Nanobody design against an actinomycete acyl carrier protein

This site on an acyl carrier protein from Actinomycetes posed a mixed chemical problem. Its largely helical surface set nonpolar side chains among polar and charged ones, so a binder had to cover the former without leaving the latter deprived of both water and partners.

Target sequence: MSTDTIEAVRGVVAQHAALERDPATLAPDDDLFDAGMTSHRSVNLMMALEEELDVEFPDSALTRETFTSLRSIATAVDQVRG

Starting nanobody (VHH): QVQLVESGGGSVQAGGSLRLSCAASGNIFSIIVVGWFRQAPGKEREGVAALIPQAGRAYYADSVKGRFTVSLDNAKNTVYLQMNSLKPEDTALYYCAAAEIGPGNLTSNPDKYDYWGQGTQVTVSA

Co-folded model of the target and the binder:
Amino acid sequence: MSTDTIEAVRGVVAQHAALERDPATLAPDDDLFDAGMTSHRSVNLMMALEEELDVEFPDSALTRETFTSLRSIATAVDQVRG
Amino acid sequence: QVQLVESGGGSVQAGGSLRLSCAASGNIFSIIVVGWFRQAPGKEREGVAALIPQAGRAYYADSVKGRFTVSLDNAKNTVYLQMNSLKPEDTALYYCAAAEIGPGNLTSNPDKYDYWGQGTQVTVSA
């Protein structure tokens, strides 16, 4: 998992997740649900990540744990990429 | 609260088709995923298919890929399971289920689904 992937994810979150908190202020392990993530927002974010980062998440990656932080999302993105 | 009602079950010869319906009512805006499960006598309940209505994404168990298709009619708040090329091993009580919790509970894990229908019997004779 690379810092570049975390920053790419941060960019998508900033544009598509509609969190209460400025994503620029989130540490990689900060809990996104504490910052306003919801189940519906996580689906929107999933679709945006797939489009922007050109990946397709398997159903096993579509978990609350995956969408808990920038790092966990980036880990899932890197796992799909290979 | 969400109520789910299945219909469309019945008996069919091997190679035939059936279409199951799952009509949803109540507070349906809270639903993230709709799943189809089945349980044959003496076996554990297993996931067959799932749909994320918001994303239009569908997932299938390996045993049914290419034969079953899940779809949604938004106007009727109804999810369908089209079952083609049916085999005797598809015989089971089929359930529709729905979950409010995030994208991660889409698979064959029934413990992650919040609402369940009553089930509809599908019987496939040789």

All structures and effects on binding were computed, and none was tested experimentally. Residues are numbered sequentially along each chain, not by an antibody scheme.

1. The first candidate, I52W with G102D, was predicted to impair binding relative to the starting design. The binder's Ile52, in CDR2, had rested against target Val43, and the backbone of Gly102, in CDR3, had hydrogen-bonded to target Ser39. The candidate had no reliable pose, so the starting sequence remained the working design.

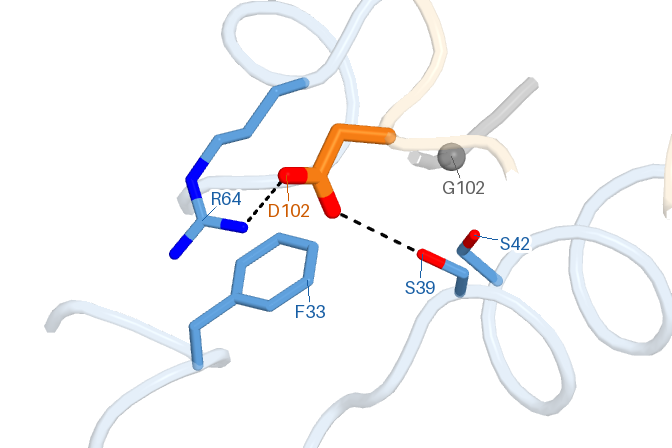
G102D is shown with the old residue in gray, the new one in orange, and target Phe33, Ser39, Ser42 and Arg64 in blue. Dashes in these pictures mark polar contacts in a single prediction; the text counts only contacts that most of the models share.

2. Y59M with P103R was predicted to be damaging. The binder's Tyr59 had lain against target Asp59 and Leu62, while Pro103 only grazed the target. Losing an aromatic ring or proline's rigidity may have mattered, but the new pose was too uncertain to tell.

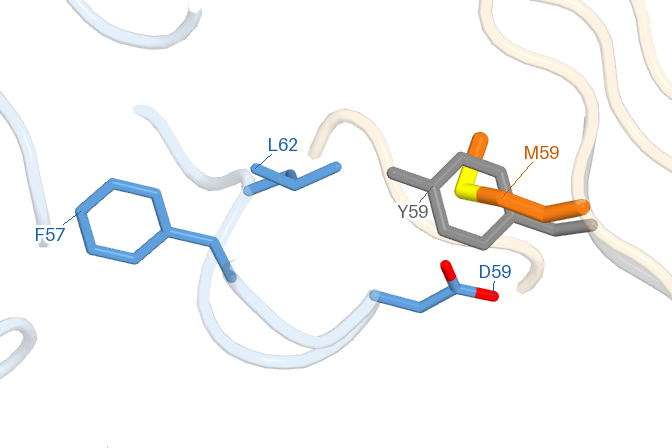
Y59M is shown beside target Phe57, Asp59 and Leu62.

3. With R57E and N105F, the modelled interface deteriorated. Arg57 in CDR2 had formed a salt bridge with target Glu50, whereas binder Asn105 scarcely reached target Leu62. No dependable pose emerged, though replacing the arginine necessarily removed that charge pairing.

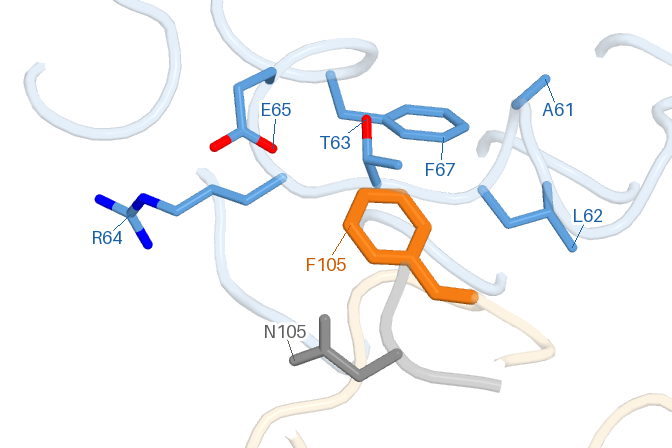
N105F is overlaid on the earlier pose, near target Leu62, Thr63 and Arg64.

4. Combining R57Y and E100N was expected to impair binding. Tyrosine could not supply a positive charge for target Glu50, and binder Glu100 had made only marginal contact with target Ser39. The candidate could not be placed with confidence.

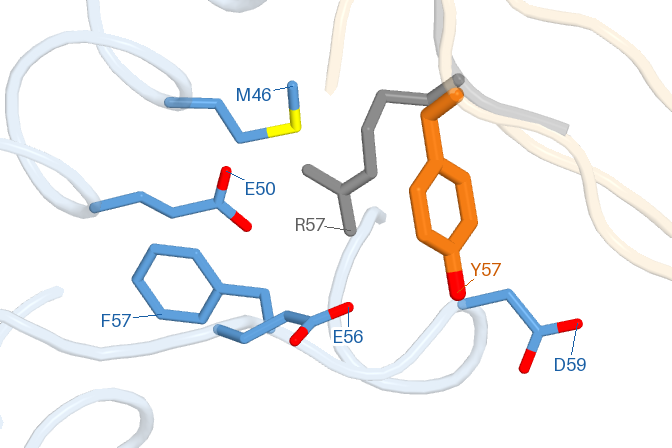
R57Y is overlaid on the earlier pose, near target Met46, Glu50 and Glu56.

5. R57V with T107Y was predicted to be damaging. It gave up the same salt bridge and replaced binder Thr107, which had leaned on target Asp59. Its pose was unresolved, but the recurring losses suggested that Arg57 was useful.

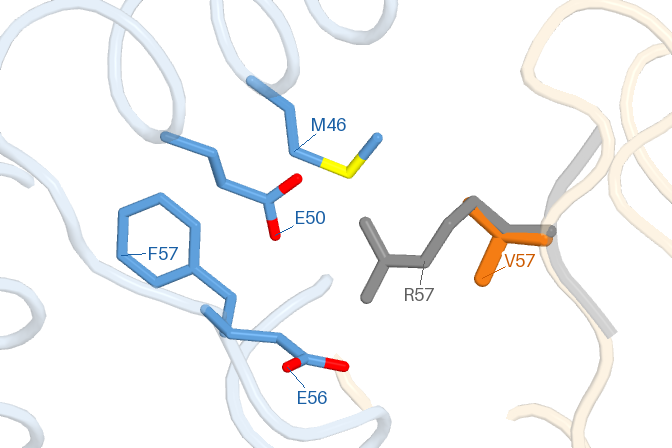
R57V is overlaid on the earlier pose, beside target Met46 and Glu50.

6. N105D with D111E was predicted to improve binding greatly, and both changes entered the working design. Unlike the peripheral Asn105, binder Asp105 sat against target Ser60 and made a backbone-to-backbone hydrogen bond with target Asp59, despite their like charges. Binder position 111 had no steady contact before or after. Elsewhere in the binder, Ile32 gained target Val43, Ile52 shifted from Val43 to target Leu62, and Tyr59 left Leu62. Better seating of CDR3 may have outweighed the repulsion, though neither change was tried alone.

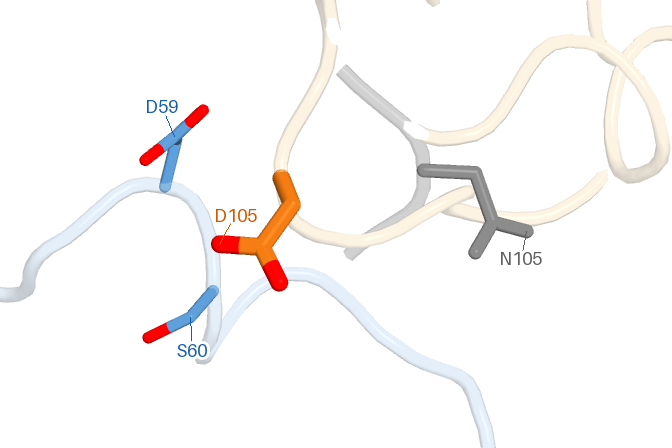
N105D is shown near target Asp59 and Ser60, with the old binder laid onto the new pose.

7. S30Y with Q54S was predicted to impair binding severely. Binder Ser30 had only brushed target His40, but Gln54 had hydrogen-bonded to the backbone and side chain of His40 and to target Asn44, while touching target Val43. Serine was probably too short for that network, although no trustworthy pose confirmed this.

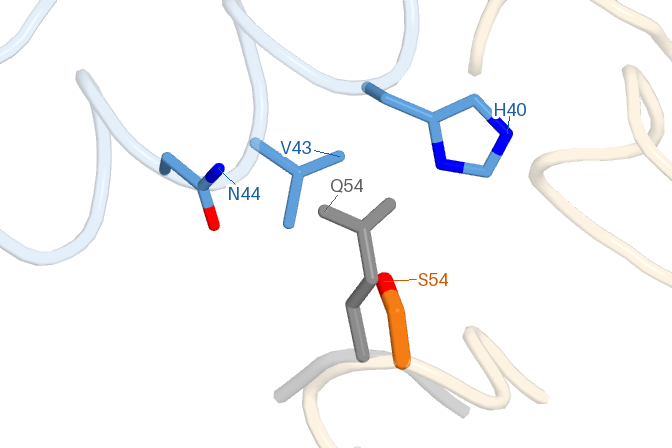
Q54S is shown with target His40, Val43 and Asn44.

8. Under I32F and G102Y, the modelled interface deteriorated sharply. Ile32 in CDR1 had fitted against target Ser39, His40 and Val43, while binder Gly102 by then only skirted target Leu62, Thr63 and Arg64. Either new ring may have fitted poorly, but the pose was undetermined.

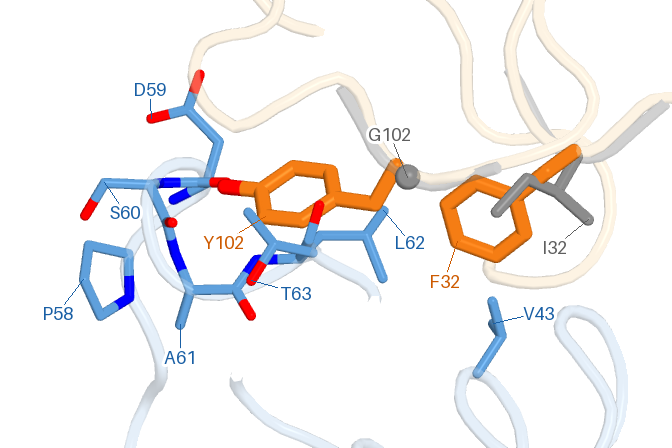
G102Y and I32F are overlaid on the earlier pose, near target Val43, Leu62 and Thr63.

9. R57A with G104S was predicted to be highly damaging. Alanine removed the salt bridge to target Glu50, and serine replaced a glycine whose backbone had hydrogen-bonded to that of target Leu62. Without a credible pose, the two effects could not be told apart.

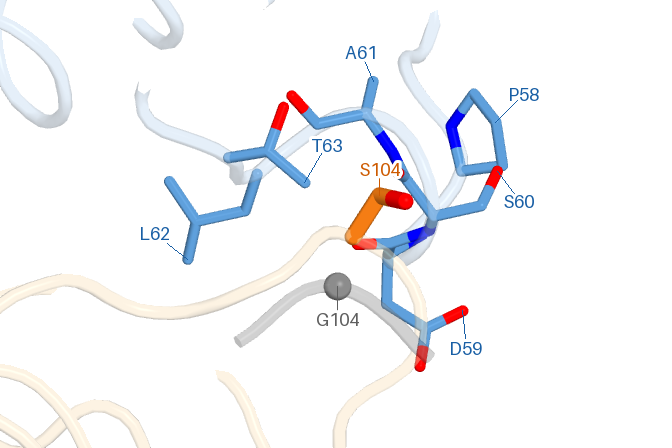
G104S is overlaid on the earlier pose, alongside target Pro58 through Thr63.

10. With I31V and G102L, the modelled interface improved, and both changes were carried forward. Where glycine had offered no side chain, binder Leu102 nestled against target Val43, Leu62, Thr63 and Phe67. Binder Ile101 gained contact with target Arg64, and Ile52 returned from Leu62 to Val43. Binder Val31, like the isoleucine, hardly met target His40, so covering the mostly nonpolar patch was the likelier explanation, though it was not isolated.

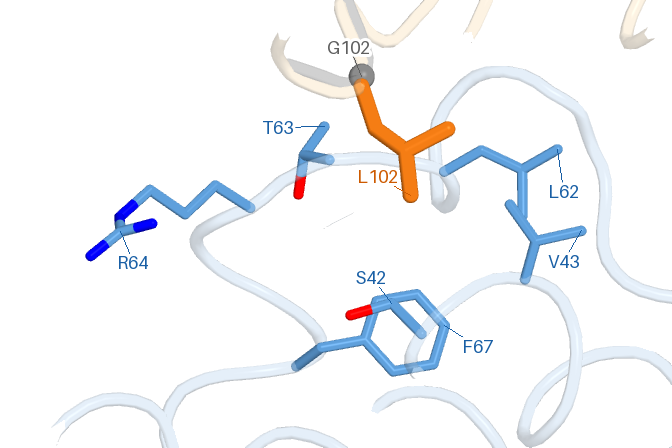
G102L is shown among target Val43, Leu62, Thr63 and Phe67.

11. L102W with G104N was expected to impair binding greatly. Binder Trp102 kept leucine's partners, reached target Arg64 and hydrogen-bonded to target Ser42. However, binder Asn104 traded the backbone bond to target Leu62 for contact with Thr63. The binder's Asp105 also lost its backbone bond and its contact with target Ser60, and Ile101 left Arg64. The added contacts apparently could not repay the disturbance to CDR3.

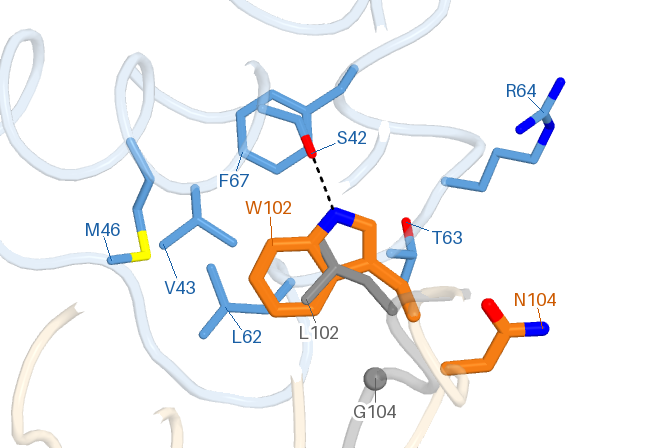
L102W and G104N are shown with target Ser42, Leu62, Thr63 and Phe67.

12. A55Q with E100D was predicted to be damaging. Binder Gln55 touched target Met46 as well as alanine's partner Met47, and binder Asp100 kept the backbone hydrogen bond that Glu100 had by then formed with target Ser39. Only the contact between binder Ile101 and target Arg64 disappeared, so the contacts explained little.

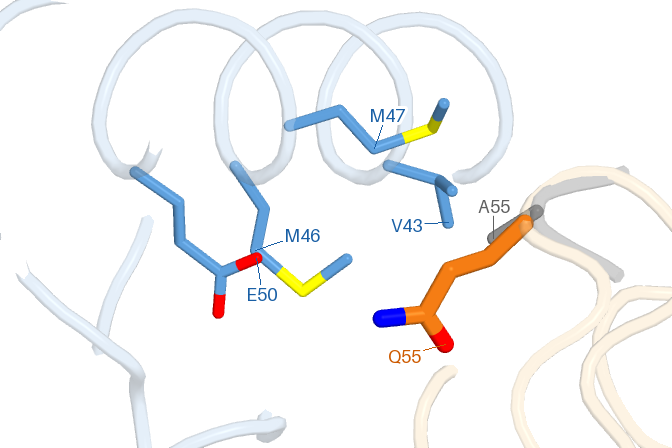
A55Q is shown beside target Met46 and Met47.

13. E100Y and L102Y made the modelled interface deteriorate markedly. Binder Tyr102 met the same residues as leucine, but Tyr100 lost the backbone bond to target Ser39, and Ile101 parted from target Arg64. The two rings may have displaced this stretch of CDR3.

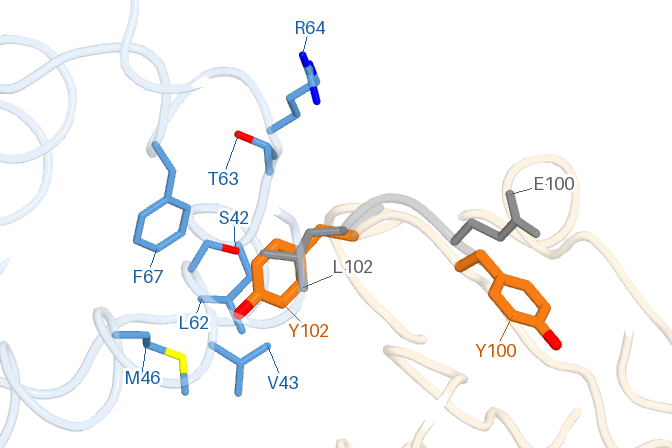
L102Y and E100Y are shown with target Val43, Leu62, Arg64 and Phe67.

14. G104H with L106I was predicted to be severely damaging. Binder His104 hydrogen-bonded to target Glu65 but forfeited the backbone bond to Leu62, while binder Ile106 touched target Asp59 without leucine's backbone bond. Binder Tyr59 regained Leu62, but Ile32, Glu100 and Ile101 each lost an interaction. As with serine and asparagine, a side chain at position 104 may have disfavored a loop shape that glycine allowed.

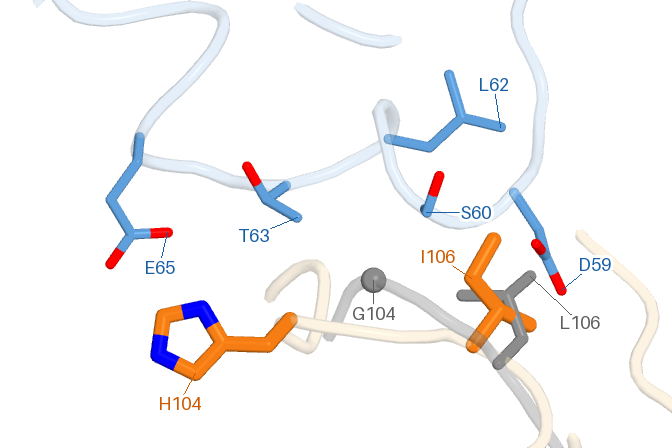
G104H and L106I are shown near target Asp59, Leu62 and Glu65.

15. I32L with L102V was predicted to impair binding strongly. Both original residues had contacted target Val43 and its surroundings. The replacements were also nonpolar, yet gave no reliable pose, suggesting that length and branching mattered too.

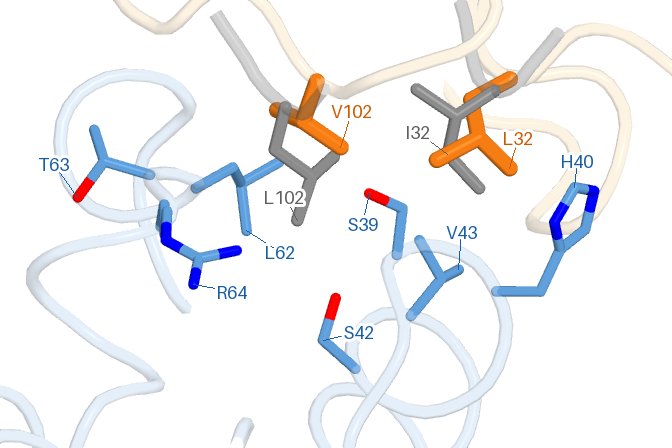
L102V and I32L are shown with target Ser39, His40, Val43 and Leu62.

16. After Y59V and L106I, the modelled interface deteriorated. Binder Val59 still touched target Asp59, but Ile106 nearly lost contact with it, and the backbone bonds to it from binder positions 105 and 106 vanished. Both candidates containing Ile106 lost that position's bond, perhaps because isoleucine branches close to the backbone.

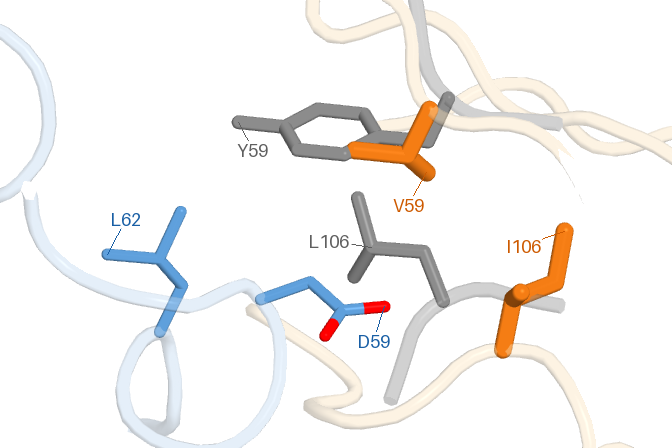
Y59V and L106I are shown beside target Asp59 and Leu62.

17. I32L with P103R was expected to be very damaging. Binder Leu32 kept isoleucine's partners, and Arg103, like proline, only skimmed target Leu62 and Thr63. Nearby, binder Leu102 gained a backbone bond to target Arg64 but left Phe67, while Glu100 and Ile101 lost their links to target Ser39 and Arg64. Proline may therefore have served to shape the loop.

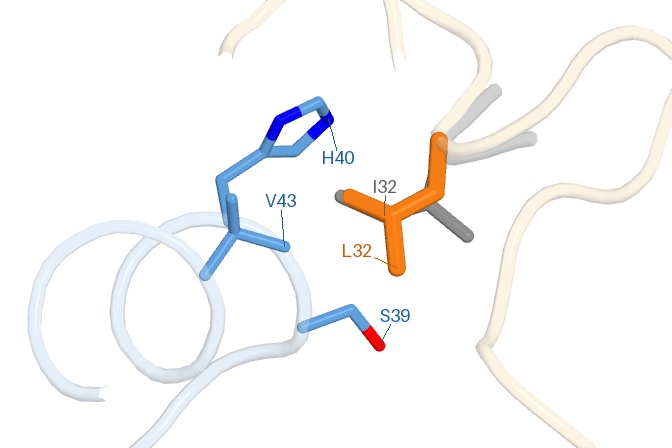
I32L is shown against target Ser39, His40 and Val43.

The best design overall was candidate 10, carrying I31V, G102L, N105D and D111E. It had a confidently modelled interface and was predicted to bind far better than the start.

Final sequence: QVQLVESGGGSVQAGGSLRLSCAASGNIFSVIVVGWFRQAPGKEREGVAALIPQAGRAYYADSVKGRFTVSLDNAKNTVYLQMNSLKPEDTALYYCAAAEILPGDLTSNPEKYDYWGQGTQVTVSA

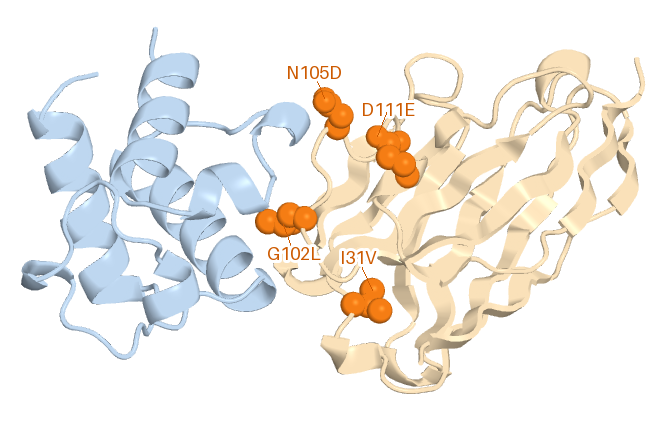
The final complex is shown with the target in pale blue, the binder in pale orange and the changed side chains as orange spheres.

Because changes always came in pairs, preferences at single positions remained inferences. The predictions favored a CDR3 with leucine at position 102 over target Val43, Leu62, Thr63 and Phe67, and Ile101 against target Arg64. Backbone hydrogen bonds held this loop, running from binder Glu100 to target Ser39, from Gly104 to target Leu62, and from Asp105 and Leu106 to target Asp59. Elsewhere in the binder, they favored nonpolar Ile32 and Ile52 at target Val43, the Gln54 amide at target His40 and Asn44, and positive Arg57 opposite target Glu50, with Ala55 and Tyr59 retained. They disfavored candidates that put an aromatic, acidic or shorter branched residue at position 102, replaced Pro103, Gly104 or Leu106, or gave up the salt bridge. New side-chain contacts were not predicted to pay when the loop's backbone bonds were lost in exchange.